Designing a nanobody against a DUF5640 protein

Oily side chains favor burial, while charged ones need water or a partner, and this site sets the two kinds side by side. It belongs to a DUF5640 domain-containing protein from Bacilli, and a binder must cover its hydrophobic strands while accommodating the charges around them. All structures and binding effects here are model predictions, and experiments might tell a different story.

The target, possibly one domain of the protein: MSCFAFFTIFLLTACGASTQDNLQSQKWNVVATNGEAYTASFGQDTITFTFAGISMGFSYSIDGDVLTMERQDSDEGPISFNIEKNSDEYTFTAQTEDVKDQYGDLTLSEAK

The starting nanobody: EVQLVESGGGLVQAGGSLRLSCVASGITLGGTTAAWYRQPPGNERDWVATIFGMIGGYADSVKGRFTVSRDNAKNTLYLQMNSLEPEDTATYYCWDNDYAIWGQGTLVTVSS

Structure prediction before any mutation:
Amino acid sequence: MSCFAFFTIFLLTACGASTQDNLQSQKWNVVATNGEAYTASFGQDTITFTFAGISMGFSYSIDGDVLTMERQDSDEGPISFNIEKNSDEYTFTAQTEDVKDQYGDLTLSEAK
Amino acid sequence: EVQLVESGGGLVQAGGSLRLSCVASGITLGGTTAAWYRQPPGNERDWVATIFGMIGGYADSVKGRFTVSRDNAKNTLYLQMNSLEPEDTATYYCWDNDYAIWGQGTLVTVSS
């Protein structure tokens, strides 16, 4: 369960789960701003992106509202996104133009 | 004019490394499915690796040795080939599935 900072003391009963916990709780449909689409599964230390039976793993960490991930099959540097939650969806906004050019901004919605 | 132009092939000793490049003109590689294929002398063209957004897939014979990547700012597809074996000797072609176009090929010869 995710916590959002509010002044309403007893209305924060949904607090207790981190963003990482929420992402780990299910599989996600992912759509990039360039039209690319995948599914994503968040493990303890790895995000697995899948399309047409092909999977790629990224090691990841979340610090506050920042996701950082790295391809497991190369020594290329970290890829960082800002995380926003919009109802039942997450938006990962690329932190740099290079990340945006390579991967776009991502929208994650619940996979059925 | 739409074209894909491979470069970086050559003669290399077994155990060595090469990096192939494929520069696209007249199309944008970002957002497409792109791939490397290879044709060993006297044989059919075989799939080597595919990249689509965050997903990279590999033929079993090259997993752990080859890495596919794409630099969207340079409109270039790459294949990093490490721990090369004589069986990797082939003409390497890049392919874009969305535009249905092949490059001209670049020859890689791995000597024992």
């Amino acid at each position: 369960m995710s916590c959002f900072a509010f002044f309403t003391i007893f209305l924060l009963t949904a607090c207790g789960a981190s963003t990482q916990d929420n992402l780990q709780s299910q599989k996600w449909n992912v759509v990039a701003t360039n039209g690319e689409a995948y599914t994503a599964s968040f493990g303890q230390d790895t995000i697995t992106f899948t399309f047409a039976g092909i999977s790629m793993g990224f090691s990841y960490s979340i610090d506050g509202d920042v996701l950082t991930m790295e391809r497991q099959d190369s020594d290329e540097g970290p890829i960082s996104f800002n995380i926003e939650k919009n109802s039942d969806e997450y938006t990962f906004t690329a932190q740099t133009e290079d990340v945006k050019d390579q991967y776009g901004d991502l929208t994650l919605s619940e996979a059925k | 004019e739409v074209q894909l132009v491979e470069s970086g092939g050559g003669l290399v000793q077994a155990g060595g490394s090469l990096r192939l490049s494929c520069v696209a003109s007249g199309i944008t590689l970002g957002g497409t499915t792109a791939a490397w294929y290879r044709q060993p002398p006297g044989n059919e063209r075989d799939w080597v690796a595919t990249i689509f957004g965050m997903i990279g897939g590999y033929a079993d014979s090259v997993k752990g040795r080859f890495t596919v990547s794409r630099d969207n700012a340079k409109n270039t597809l790459y294949l990093q080939m490490n721990s090369l074996e004589p069986e990797d000797t082939a003409t390497y072609y890049c392919w874009d599935n969305d535009y249905a176009i092949w490059g001209q090929g670049t020859l890689v010869t791995v000597s024992s």

Numbering runs sequentially along each chain, without an antibody scheme. Every substitution is in the binder, and each round is built on and compared with the running best.

Round 1. What does Thr32Lys/Phe52Asn do? The variant is predicted to bind more weakly, and the start remains the running best. Thr32 in CDR1 only grazes target Glu36, while Phe52 in CDR2 rests against target Phe51. Losing that aromatic contact may matter, but the variant cannot be placed reliably and neither substitution is isolated.

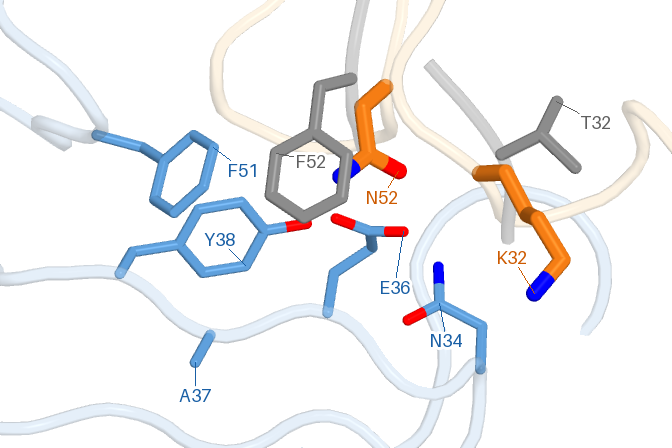
Phe52Asn/Thr32Lys near target Glu36, Tyr38 and Phe51, with old side chains gray, new ones orange and target residues blue. These views use one predicted model apiece and draw its polar contacts as dashes; the text goes by what most predictions agree on, which may be fewer bonds.

Round 2. How does Phe52Tyr fare? It is predicted to bind far more tightly and becomes the running best. The ring keeps target Phe51, now also meets Glu36 and Tyr38, and hydrogen-bonds to the backbone of Ala37. The added hydroxyl probably anchors the ring without sacrificing its hydrophobic surface.

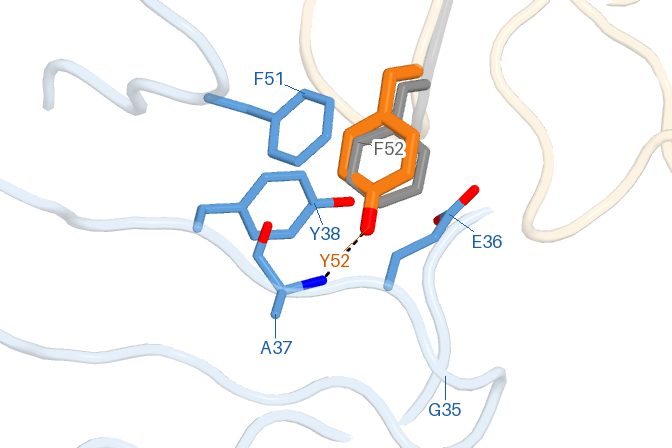
Phe52Tyr with target Glu36, Ala37, Tyr38 and Phe51.

Round 3. What follows from Tyr99Asn in CDR3? Predicted binding is about the same, so the substitution is not kept. Neither side chain makes lasting contact with the target, which likely explains the indifference.

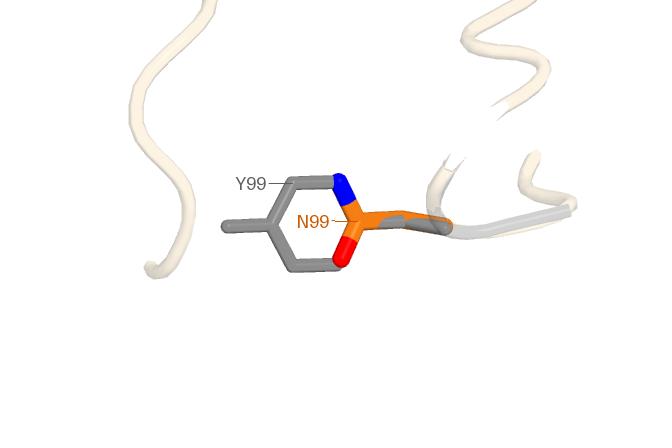
Tyr99Asn, with no target residue near enough to draw.

Round 4. What comes of Thr32Pro/Gly57Leu/Tyr58Arg? Binding is predicted to be far weaker, and the variant is dropped. In the running best, Thr32 has no stable contact, Gly57 brushes target Ile54, and Tyr58 hydrogen-bonds to target Asp73. Proline could distort CDR1, or the others could disturb CDR2, but no dependable pose emerges to tell us.

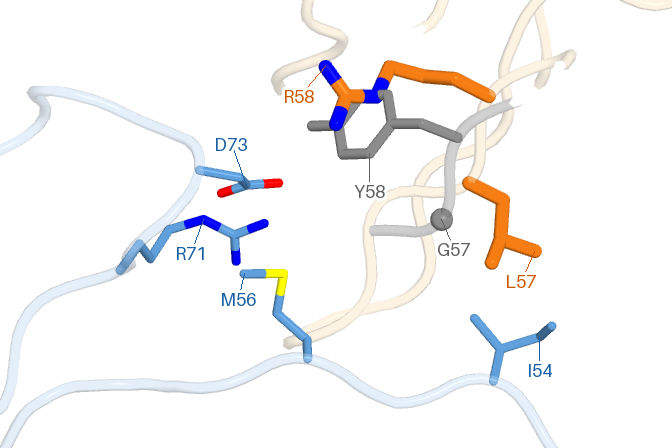
Tyr58Arg/Gly57Leu near target Ile54, Met56, Arg71 and Asp73.

Round 5. And Thr32Lys/Met54Asp/Tyr58Lys? This set is predicted to bind far more weakly and is discarded. Met54 in CDR2 fills a pocket lined by target Tyr38, Phe49, Phe58, Met69, Tyr103 and Leu106. Burying aspartate there should be costly, although the pose is uncertain and the lysines, one replacing Tyr58 at target Asp73, may contribute.

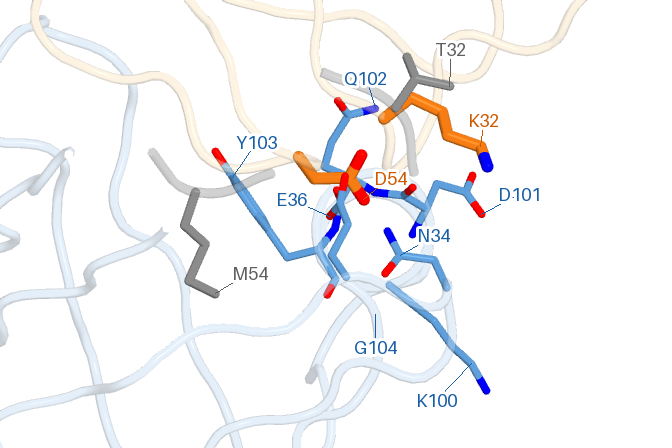
Met54Asp/Thr32Lys laid onto the earlier design's pose, near target Glu36, Asp101 and Tyr103.

Round 6. What happens with Gly30Lys/Met54Leu? The pair is predicted to bind more tightly and is carried forward. Where Gly30 in CDR1 skimmed target Glu36, lysine lies against Asn34 and forms a salt bridge with Asp101. Leu54 loses target Leu106 but keeps the rest of the pocket and the backbone hydrogen bond to Tyr38. Either the new charge pair or leucine's lower flexibility could help.

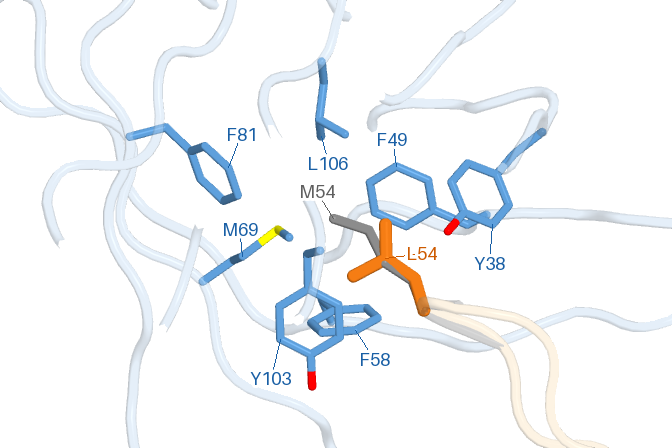
Met54Leu among target Tyr38, Phe49, Phe58, Met69 and Tyr103.

Round 7. What about Gly56Arg/Gly57Asp/Asn97Glu? Tighter binding is predicted, making this the running best. The CDR2 glycines had only fleeting contacts. Arg56 now lies along target Met56, pairs with Glu76 and hydrogen-bonds to Tyr103, despite the like charge of nearby Arg71. Asp57 meets target Ile54, while position 97 in CDR3 stays unengaged. Binder Leu54 gains a backbone hydrogen bond to target Arg71, but Lys30 loses its salt bridge and framework Arg70 its bond to target Gln102. Broader CDR2 contact plausibly outweighs these losses.

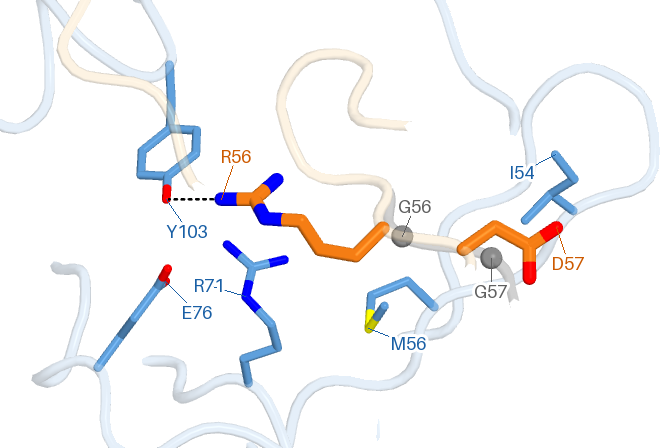
Gly56Arg/Gly57Asp with target Ile54, Met56, Arg71, Glu76 and Tyr103.

Round 8. How does Gly31Asn in CDR1 compare? It leaves predicted binding essentially unchanged and is not adopted. Asparagine preserves the backbone hydrogen bond to target Glu36 and adds a contact with Gly35, which seems to be worth little.

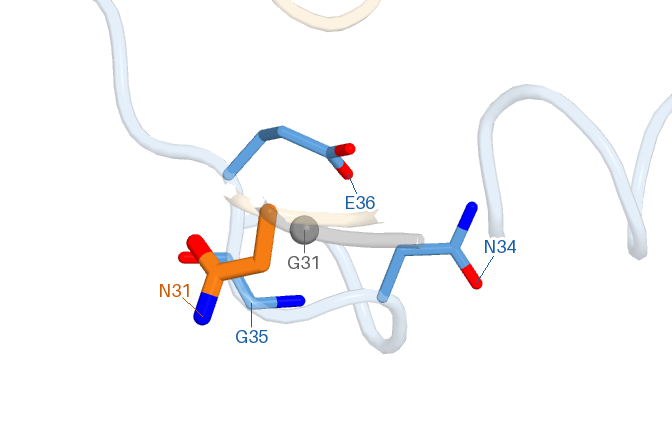
Gly31Asn beside target Asn34, Gly35 and Glu36.

Round 9. What is the effect of Thr33Val/Ile55Leu/Arg56Ile? The variant is predicted to bind about as tightly, so the running best stands. Position 33 in CDR1 still grazes target Phe51. Leu55 keeps isoleucine's contacts with target Tyr38, Phe49, Thr50 and Ile54, adding Phe51 and Met56. Ile56 retains only target Arg71, and Asp57 leaves target Ile54. Extra hydrophobic contact may offset the lost polar bonds.

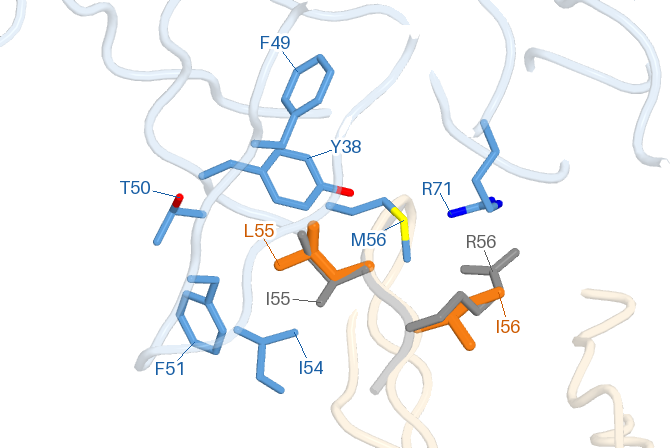
Ile55Leu/Arg56Ile with target Tyr38, Phe49, Phe51, Ile54, Met56 and Arg71.

Round 10. Where does Thr33Ser/Tyr52Arg/Arg56Tyr lead? It is predicted to bind far more weakly and is set aside. Ser33 has no stable contact. Arg52 forms a salt bridge with target Glu36 but gives up Ala37, Tyr38 and Phe51, while Tyr56 trades its bonds to target Glu76 and Tyr103 for one to Asp73. Binder Gly31 and Leu54 each lose a backbone hydrogen bond. A new charge pair seems poor compensation for the ring at 52, though that change is not isolated.

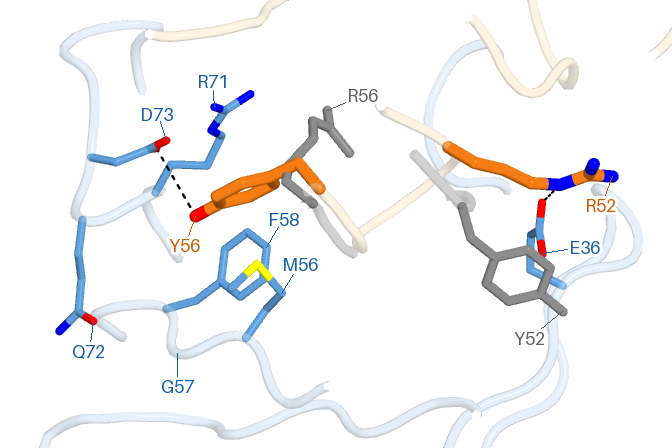
Arg56Tyr/Tyr52Arg with target Glu36, Met56, Arg71 and Asp73.

Round 11. What does Gly53Ile in CDR2 bring? Far weaker binding is predicted, and glycine stays. Gly53 sits lightly against target Glu36, Tyr38 and Tyr103. Isoleucine meets Phe51 instead, and the pose shifts: framework Arg19 pairs with target Asp101, while binder Gly31 and Tyr52 lose target Glu36. The original fit probably has no room for a branched side chain here.

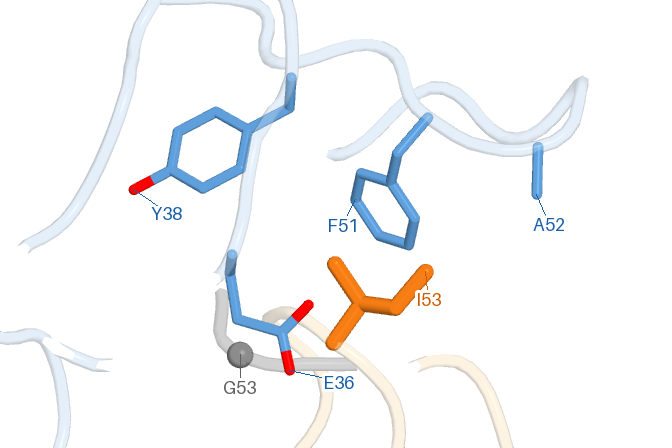
Gly53Ile near target Glu36, Tyr38, Phe51 and Ala52.

Round 12. How does Thr33Asn turn out? Predicted binding hardly moves, and the substitution is left behind. Asparagine contacts target Phe51 more fully, but binder Arg56 loses its salt bridge to target Glu76, and framework Asn72 its hydrogen bonds to target Gln102. These changes may cancel, or each may matter little.

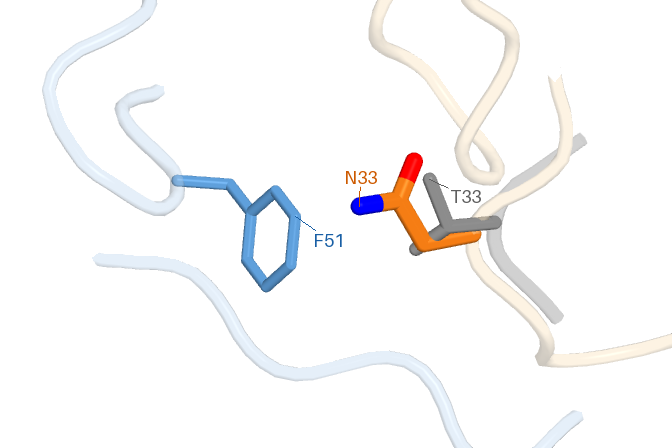
Thr33Asn beside target Phe51.

Round 13. What results from Tyr52Lys/Leu54Glu? The pair is predicted to bind far more weakly and is not kept. It removes the ring at target Tyr38 and Phe51 and replaces the pocket-filling leucine with an acid. No reliable pose is found, but charges are likely ill suited to both settings.

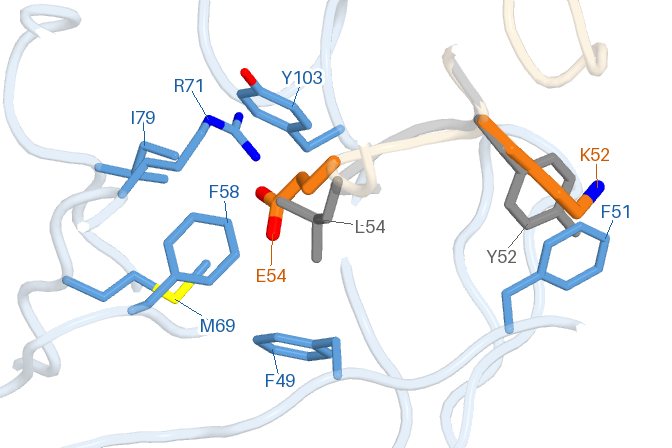
Leu54Glu/Tyr52Lys laid onto the earlier design's pose, near target Phe49, Phe51, Phe58 and Met69.

Round 14. What of Thr33Phe/Tyr52Leu/Ile55Phe? Predicted binding is far weaker, so the running best is unchanged. Leu52 cannot make tyrosine's hydrogen bond to target Ala37, and the new rings may crowd the surface around target Phe49 and Phe51. The variant's placement is uncertain, but hydrophobicity alone appears insufficient.

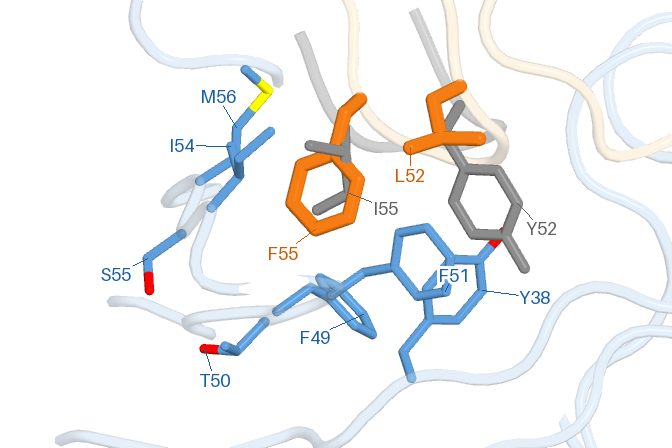
Ile55Phe/Tyr52Leu near target Tyr38, Phe49, Phe51 and Ile54.

Round 15. How does Gly31Arg/Tyr52Phe/Asp57Lys perform? It is predicted to bind far more weakly and is dropped. The set adds bulk where Gly31 bonds to target Glu36, removes the hydroxyl gained in round 2, and reverses the charge beside target Ile54. Round 2 suggests the hydroxyl accounts for some of the loss, but there is no trustworthy pose to inspect.

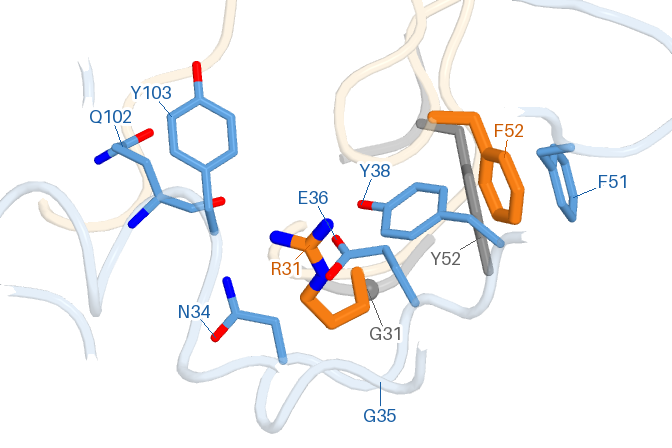
Gly31Arg/Tyr52Phe laid onto the earlier design's pose, near target Glu36, Tyr38 and Phe51.

Round 16. What does Gly31Phe do alone? The prediction is much weaker binding, so glycine is retained. Phe31 rests on target Asn34, and the backbone hydrogen bond to Glu36 disappears. Binder Lys30 regains its salt bridge to target Asp101, but Ile55 loses target Phe49 and Ile54. Since asparagine is tolerated, the ring's bulk probably unsettles the fit.

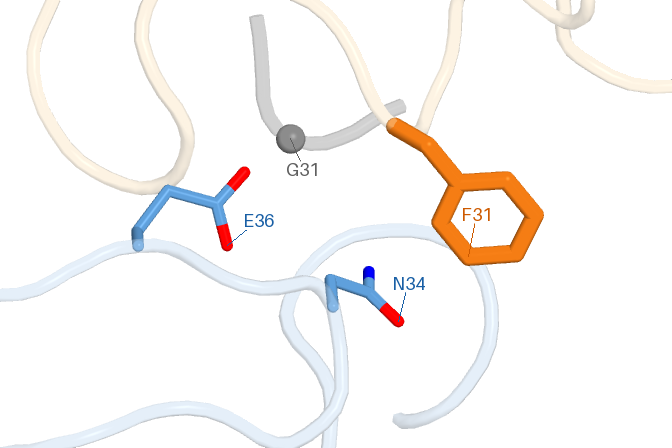
Gly31Phe beside target Asn34 and Glu36.

Round 17. And Lys30Asn/Leu54Glu/Arg56Asn? This variant is predicted to bind far more weakly and is discarded. It shortens the side chains that reach target Asn34 and Glu76, and again assigns an acid to the pocket. The pose is unresolved, but rounds 5 and 13 point suspicion at position 54.

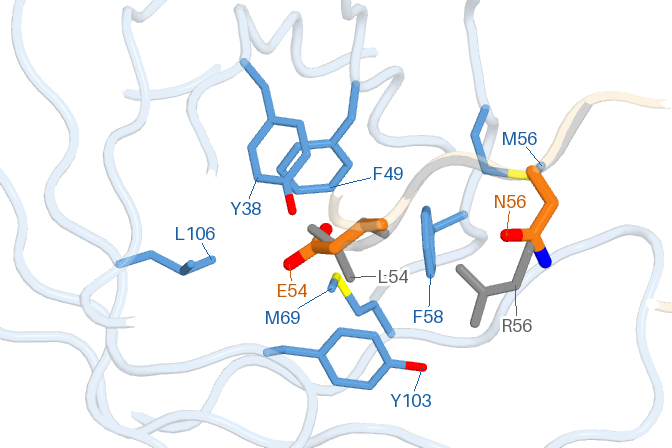
Leu54Glu/Arg56Asn laid onto the earlier design's pose, near target Tyr38, Phe49, Met56 and Phe58.

Round 18. What does Lys30Arg/Arg56Asn yield? Predicted binding stays about level, and the running best holds. Arg30 keeps target Asn34 and pairs with Asp101, while Asn56 only skims target Met56 and Arg71, losing Glu76 and Tyr103. Gain and loss may balance, and the tolerance of Asn56 further implicates Glu54 in round 17.

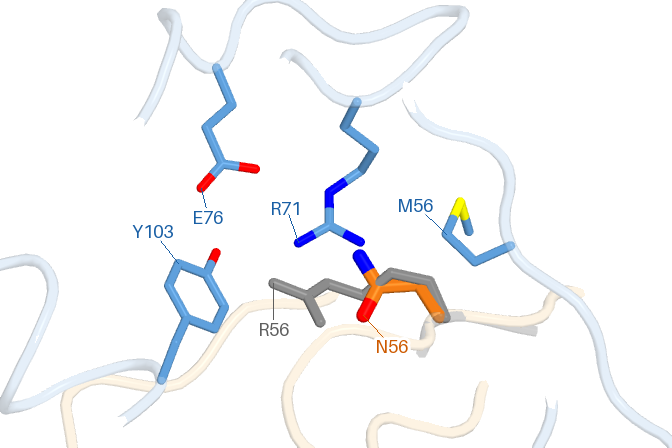
Arg56Asn near target Met56, Arg71, Glu76 and Tyr103.

The best design overall comes from round 7 and carries Gly30Lys/Phe52Tyr/Met54Leu/Gly56Arg/Gly57Asp/Asn97Glu. It is predicted to bind far more tightly than the start, with a confidently modelled interface.

Its sequence: EVQLVESGGGLVQAGGSLRLSCVASGITLKGTTAAWYRQPPGNERDWVATIYGLIRDYADSVKGRFTVSRDNAKNTLYLQMNSLEPEDTATYYCWDEDYAIWGQGTLVTVSS

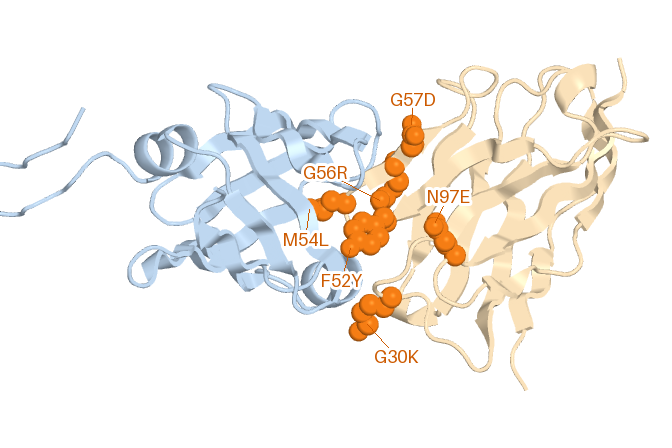
The final complex, with the target pale blue, the binder pale orange and side chains that differ from the start as orange spheres.

The predictions favor an interface carried by CDR2. Binder position 52 does best with tyrosine, which combines ring contact at target Tyr38 and Phe51 with a hydrogen bond to Ala37. Position 54 suits leucine or methionine in the hydrophobic pocket, and 55 suits isoleucine or leucine. Glycine is favored at 53, and glycine or asparagine at 31, where the backbone bonds to target Glu36.

Around this core, the predictions allow more freedom: lysine or arginine at binder position 30, and arginine at 56, though isoleucine and asparagine are tolerated there alongside other substitutions. Asp57 adds contact with target Ile54, and framework Arg70 and Asn72 engage target Glu36, Asp101 and Gln102. They argue against bulk at 31 or 53, replacing Tyr52, and placing an acid at 54, although acids there appear only in combination with other changes.